# Redesigning a minibinder against a Bacteroides Tyr recombinase domain-containing protein

The target is a Tyr recombinase domain-containing protein from Bacteroides.

Target sequence: MKSLPIKNTSLTLEETNLILKARFTITRLDKIRDIFLFSCFTGLSYNDIKNLTINNLVITPDGKYWLKIYVQKSNTPIKIPLLDISRTIIEKYRNSSNETGSLLPVPSIQKTNYYLKEVGKECKLEKHLTFNFARHTFICTIIMGNDLETSIVNKLIGRKVQGNSKITDFQLYKAMKTVSEKLKGNNIINI

Starting binder: MTRRQRILKRRLERALERAEIELEQYEADEENGRGGPLSEDVILYLKARVQYLRRQIRIVEEQA

The predicted pose of the binder on its target:
Amino acid sequence: MKSLPIKNTSLTLEETNLILKARFTITRLDKIRDIFLFSCFTGLSYNDIKNLTINNLVITPDGKYWLKIYVQKSNTPIKIPLLDISRTIIEKYRNSSNETGSLLPVPSIQKTNYYLKEVGKECKLEKHLTFNFARHTFICTIIMGNDLETSIVNKLIGRKVQGNSKITDFQLYKAMKTVSEKLKGNNIINI
Amino acid sequence: MTRRQRILKRRLERALERAEIELEQYEADEENGRGGPLSEDVILYLKARVQYLRRQIRIVEEQA
């Protein structure tokens, strides 16, 4: 099985930064850009993000943000540390979240993909964006170049505990801290 | 300077070899039904990592 083209379904750091720094006066484009970026920087799928609630958010006493994720067919949650950009996005929508319970205001997949095409055009991207680009961008671009152990990556991406039950929250935190530092070094993320 | 570049290149080559071995193992497990859910995403990561490491080696070679 060799059907997953890397360059056709993921964004570069430069393309991701264009979307991050774009200013949208139209609210629904601003919202869709934020939801797309949340997926880019967390690795969560559209369905995962749509189903997040305020109850999935954990803020530790040291001020660090984590998501408690319930993997399909499992009642045991996995805690995933959040990059600062993801935290910033969550806080941007906190008032809405307090009223609705949903962590982010995610529309239908059809509307999401429709508005993503407009976001791509406004950012002058040559690629035709759909939401699948986001998770692939996390995998191929955001966490790439940090020499992460495959067991760590499996936990971040797979969310399933398959031979990875030994990976501690602290190990995940350190891995994502390394990701954050590399992103800052490239002047892409300053949060 | 040349010694530093040679050390970096060798480190990248070892990392590439390990990534290629891991990719082969994950692809074999997937074909034999031993892949977990989302194993395709870990395979995607490993393919991207192999490409990344090959590019980094090329950069070091070009600088030499």

Every structure and binding outcome here comes from computation, not measurement.

1. Would the binder hold the target better or worse with Y45→T? Far worse, the prediction says. In the starting design, Y45 sits on the binder's second helix and nestles against the target's I139, I143, M144 and V153. With threonine there, the binder cannot be placed reliably on the target. The short side chain probably cannot cover the hydrophobic patch that the ring spans, and the starting design remains the best so far.

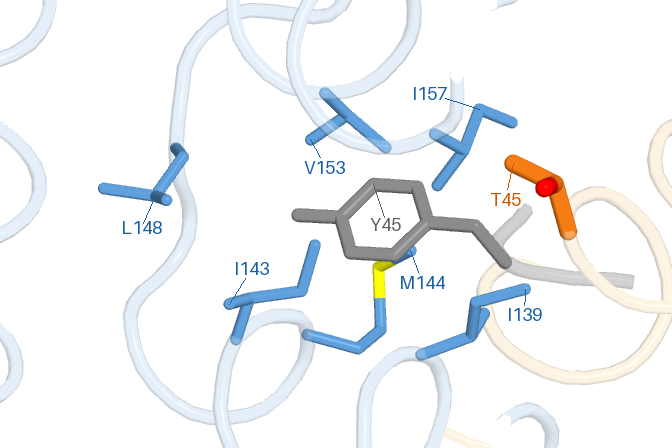
Y45→T beside target residues I139, I143, M144, L148, V153 and I157, with the old side chain gray, the new one orange and the target's residues blue. The close-ups each come from a single predicted structure, whose polar contacts are dashed; the text goes by what most predictions agree on, which may be fewer bonds.

2. What do L44→M and R49→M together do to affinity? They lower it in the model. On the second helix, methionine at 44 keeps leucine's contacts with the target's H136, I139 and C140 but misses I6. Methionine at 49 still meets the target's M144 but, being uncharged, loses arginine's salt bridge to D147. The binder's Y26 also leaves the target's T150. Either replacement could be responsible, and neither is kept.

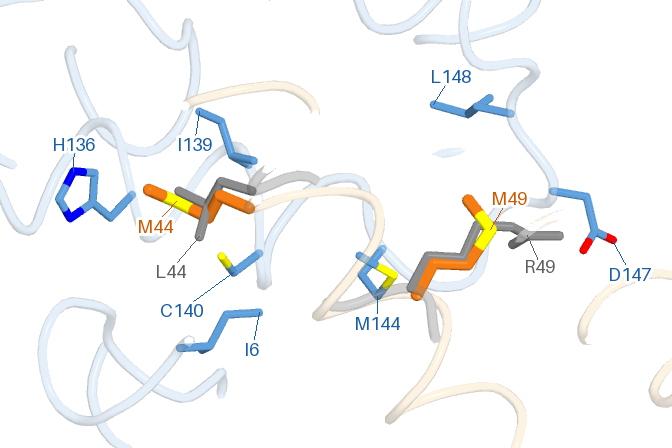
L44→M and R49→M with target residues I6, H136, I139, C140, M144, D147 and L148.

3. What is the predicted effect of R34→E on binding? Neutral. This position lies in the binder's loop, where neither side chain makes lasting contact with the target, which may be why even a charge reversal is tolerated. R34 stays.

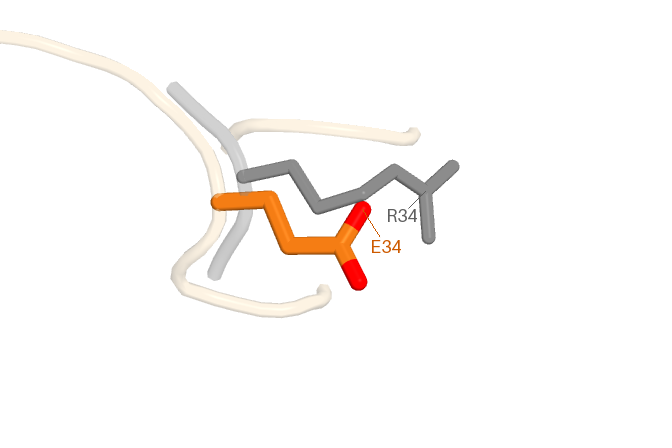
R34→E, with no target residue near enough to be drawn.

4. Do V42→A and A48→L push affinity up or down? Down, and by a large predicted margin. Both lie on the second helix. Alanine at 42 only grazes the target's N154, which valine rests against, while leucine at 48 reaches beyond the target's C140 to I6 and I139. Meanwhile the binder's D41, L44 and Y45 lose their packing against the target's I139, C140 and I143, respectively. The larger leucine may crowd its neighbours out of place, though the missing valine could matter too. Both replacements are dropped.

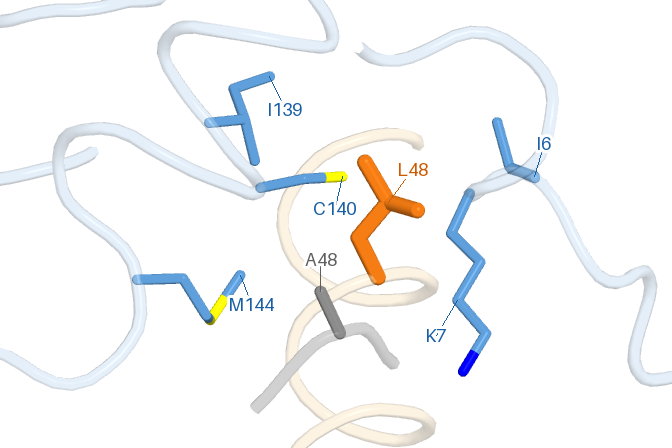
A48→L with target residues I6, K7, I139, C140 and M144.

5. If K47→Y and R49→S go into the second helix, is the complex more or less stable? Much less stable, as modelled. Lysine at 47 only brushes the target's I6, whereas tyrosine lies against its L4. Serine at 49 stays in touch with the target's M144 but forms no salt bridge to D147. That loss echoes design 2 and is a plausible cause, although the tyrosine may share the blame. The starting design stands.

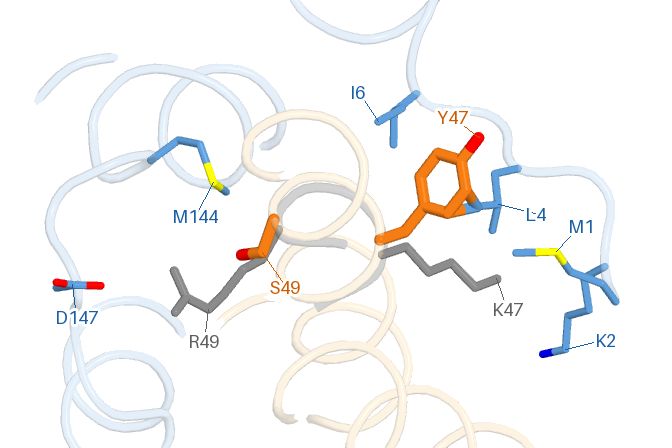
K47→Y and R49→S with target residues M1, K2, L4, I6, M144 and D147.

6. True or false: E40→A with L44→A costs the binder some of its binding? True, and the predicted loss is large. Position 40, early in the second helix, has no steady partner before or after. At 44, alanine retains only the target's I6, giving up H136, I139 and C140. The lost hydrophobic packing seems the likelier cause, and a new contact between the binder's L38 and the target's R159 does not make up for it. Neither replacement is kept.

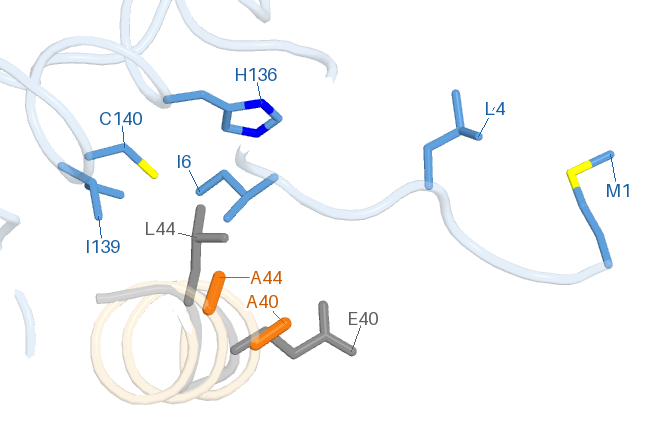
L44→A and E40→A with target residues M1, L4, I6, H136, I139 and C140.

7. Suppose you are considering the E31→D design: does it bind better or worse than the best design so far? Neither; it is predicted to be about the same. The replacement shortens a side chain on the first helix while keeping its negative charge, and neither version consistently touches the target. E31 stays.

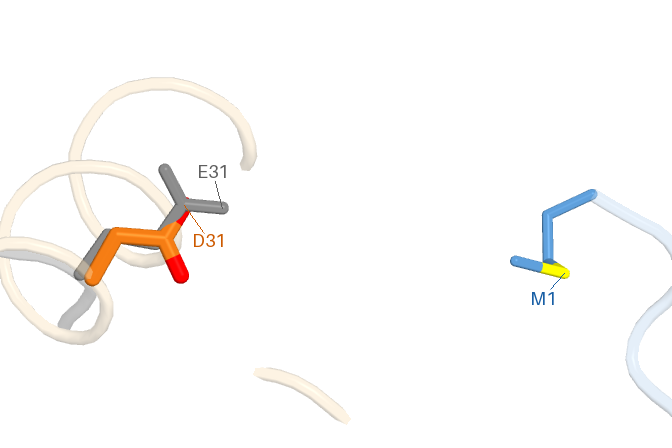
E31→D with the target's M1.

8. What does P37→E do to affinity? Nothing meaningful; computed affinity holds steady. Proline in the binder's loop has no regular partner, while glutamate forms a salt bridge with the target's K160. A charge pair on a loop may gain little over what each side chain already gets from water, so a new contact need not be an improvement. P37 stays.

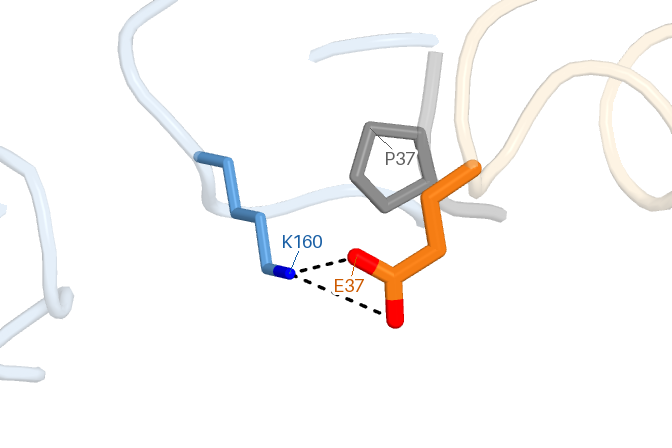
P37→E with the target's K160.

9. Is the effect of E40→V positive, negative or neutral? Neutral, by prediction. Neither glutamate nor valine engages the target steadily from this spot on the second helix, and E40 is retained. This tolerance supports the suspicion that position 44 accounts for the loss in design 6.

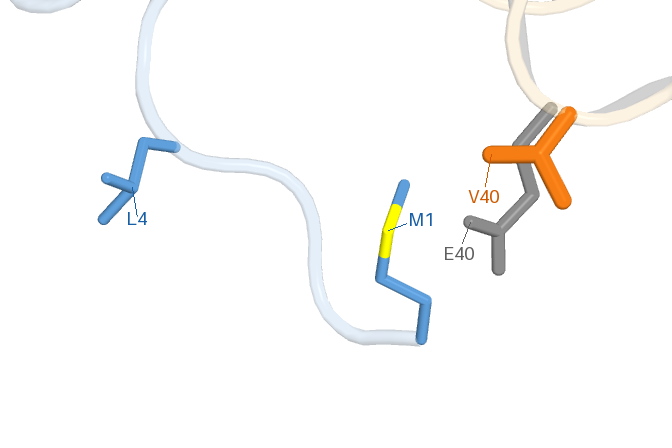
E40→V with target residues M1 and L4.

10. Which way do L44→E and Y45→I move affinity? Down, according to the model, and the binder takes a different pose. Glutamate at 44 gives up leucine's packing and merely skims the target's H136. Isoleucine at 45 meets the target's H136, I139 and C140, part of leucine's former site, abandoning I143, M144 and V153. A charge probably suits this largely nonpolar surface poorly, and isoleucine lacks tyrosine's reach, but the two effects cannot be separated. Both replacements are discarded.

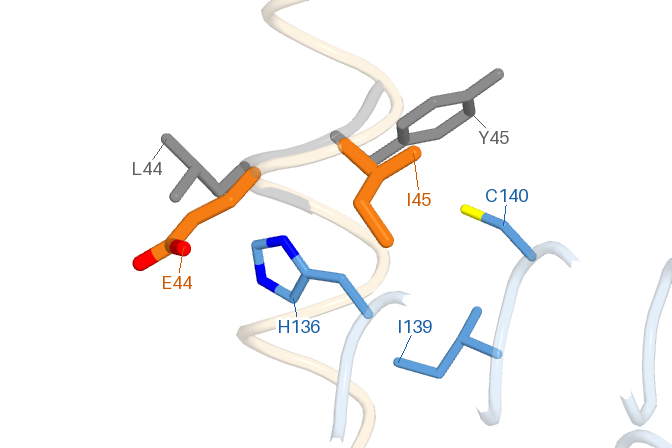
Y45→I and L44→E with target residues H136, I139 and C140, the old binder laid onto the new pose.

11. With K47→Q, would the complex be more or less stable? About equally stable, in the prediction. Lysine lightly touches the target's I6, and glutamine touches its L4 and I6 just as lightly, so this second-helix position appears peripheral. The binder's L44 loses its packing against the target's I6 at no evident cost. The starting design is still the best so far.

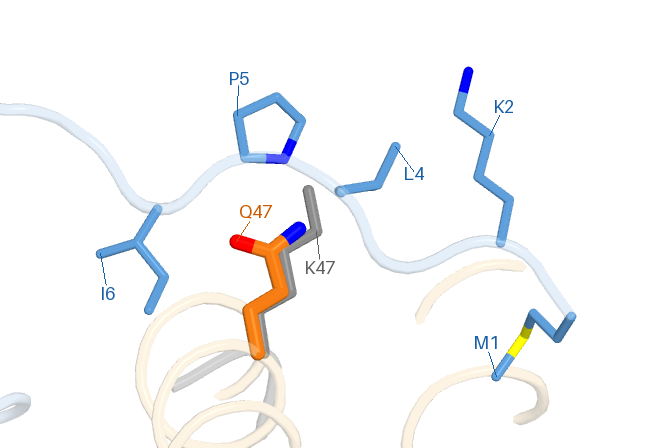
K47→Q with target residues M1, K2, L4, P5 and I6.

12. True or false: Y45→R weakens binding? True; predicted binding falls sharply. As with threonine, no dependable pose emerges, so there are no new contacts to inspect. Arginine is long, but it would bring a charge to the target's nonpolar I139, I143, M144 and V153, which suggests that length alone cannot substitute for the ring. Y45 stays.

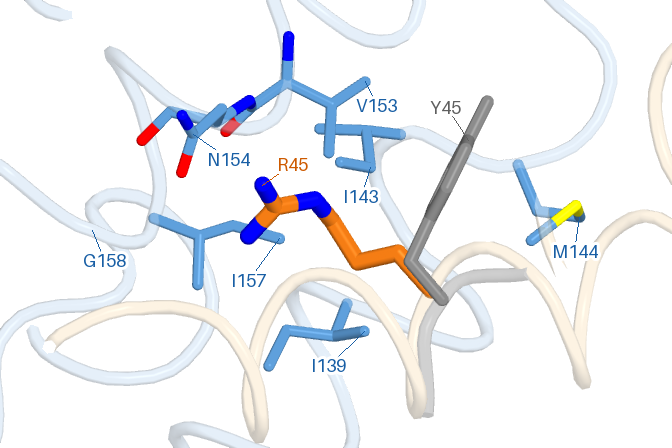
Y45→R laid onto the earlier design's pose, with target residues I139, I143, M144, V153, N154, I157 and G158.

13. If you order the L38→G design, should you expect better or worse binding? Better; predicted binding improves. Leucine in the binder's loop rests on the target's G158, whereas glycine only grazes its R159. But the pose shifts: the backbones of the binder's G35 and P37 now hydrogen-bond to the target's R159, and the binder's V42 packs against it too, while L44 lets go of the target's I6. Glycine's small size and flexibility may let the loop settle around the arginine. This becomes the best design so far.

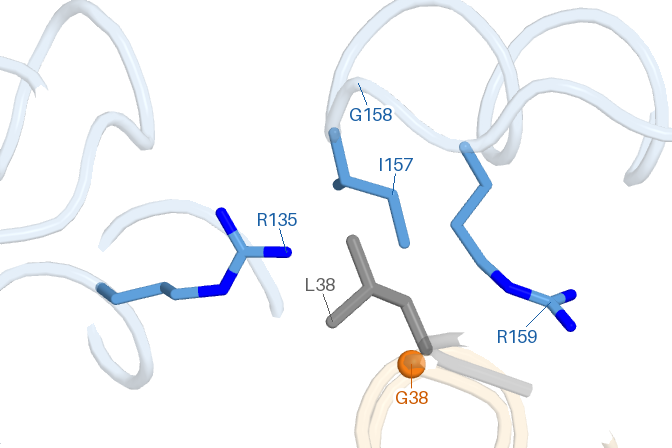
L38→G with target residues R135, I157, G158 and R159.

14. What does adding Y45→H and R49→L do to affinity? It greatly lowers the computed affinity. In the best design so far, Y45 also hydrogen-bonds to the backbone of the target's L148. Histidine bonds to the backbone of the target's I139 instead, still packing against I139, I143 and V153 but not M144. Leucine at 49 touches the target's M144 without a salt bridge to D147. The pose moves, and the binder's G35, P37 and V42 all release the target's R159. Either replacement might set this off, so only L38→G carries forward.

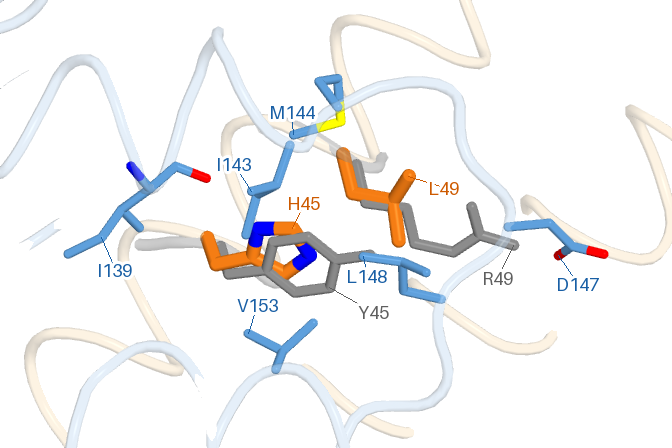
Y45→H and R49→L with target residues I139, I143, M144, D147, L148 and V153.

15. What is the modelled effect of S39→I with A48→T? Positive. At the start of the second helix, position 39 only brushes the target's R159, as either serine or isoleucine. Threonine at 48 keeps alanine's contact with the target's C140 and adds M144. A modest increase in size may fill space without the crowding suspected for leucine in design 4, though neither replacement is tested alone. Both join L38→G in the best design so far.

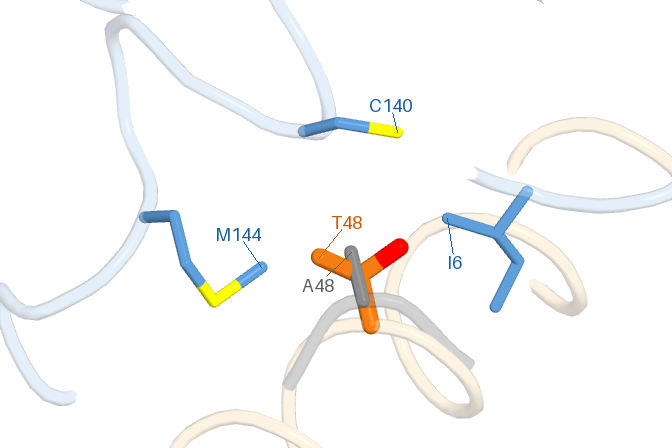
A48→T with target residues I6, C140 and M144.

16. Would you say Y45→M pushes affinity up or down? Down, steeply, in the prediction. Methionine keeps the target's I139 and V153 and adds T150, but loses I143, M144 and the hydrogen bond to the L148 backbone. The binder's R49 bonds to that backbone instead and gives up its salt bridge to the target's D147, while the binder's L44 slips off the target's I139. Hydrophobicity alone appears insufficient without tyrosine's ring and hydroxyl, and Y45 is kept.

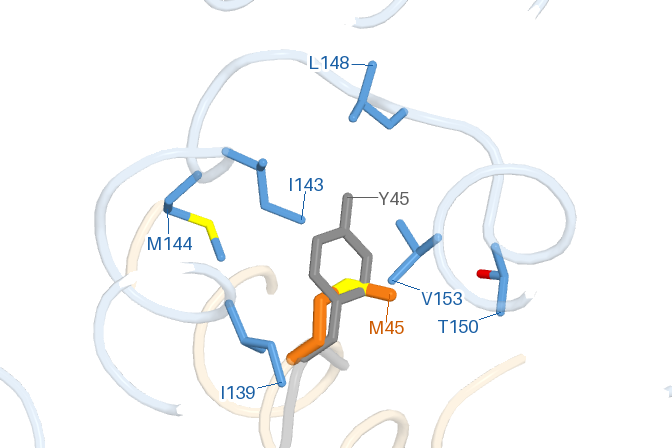
Y45→M with target residues I139, I143, M144, L148, T150 and V153.

The best overall is design 15, which carries L38→G, S39→I and A48→T. It is predicted to bind far better than the starting design, and its interface is modelled with confidence.

Final binder: MTRRQRILKRRLERALERAEIELEQYEADEENGRGGPGIEDVILYLKTRVQYLRRQIRIVEEQA

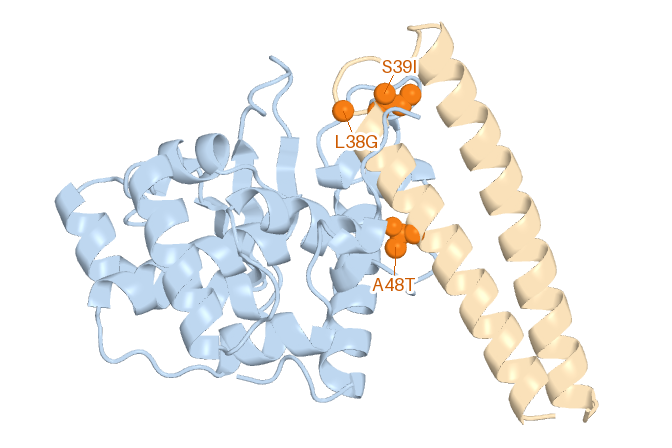
The whole final complex, with the target pale blue, the binder pale orange and the side chains that differ from the start as orange spheres.

So what does this target want from a binder? The predictions favor a helix laid across the target's hydrophobic patch of I139, C140, I143, M144 and V153. On that helix they favor tyrosine at 45, with its ring on the patch and a hydrogen bond to the target's L148 backbone, and leucine at 44. Arginine at 49, paired with the target's D147, and a small residue such as threonine at 48 also appear preferred, although the evidence for 44, 48 and 49 comes only from paired replacements.

Around this core, the predictions favor glycine at binder position 38, with the loop backbone bonding to the target's R159. The binder's D41 pairs with the target's R135, its Y52 covers the target's M144 and G145, and its E22 and Y26 meet the target's T150, but none of these is tested by replacement. Binder positions 31, 34, 37, 40 and 47 tolerate the single replacements tried, without gain. The predictions argue against replacing Y45, shrinking or charging L44, removing the charge of R49, or combining a bulky residue at 48 with a smaller one at 42.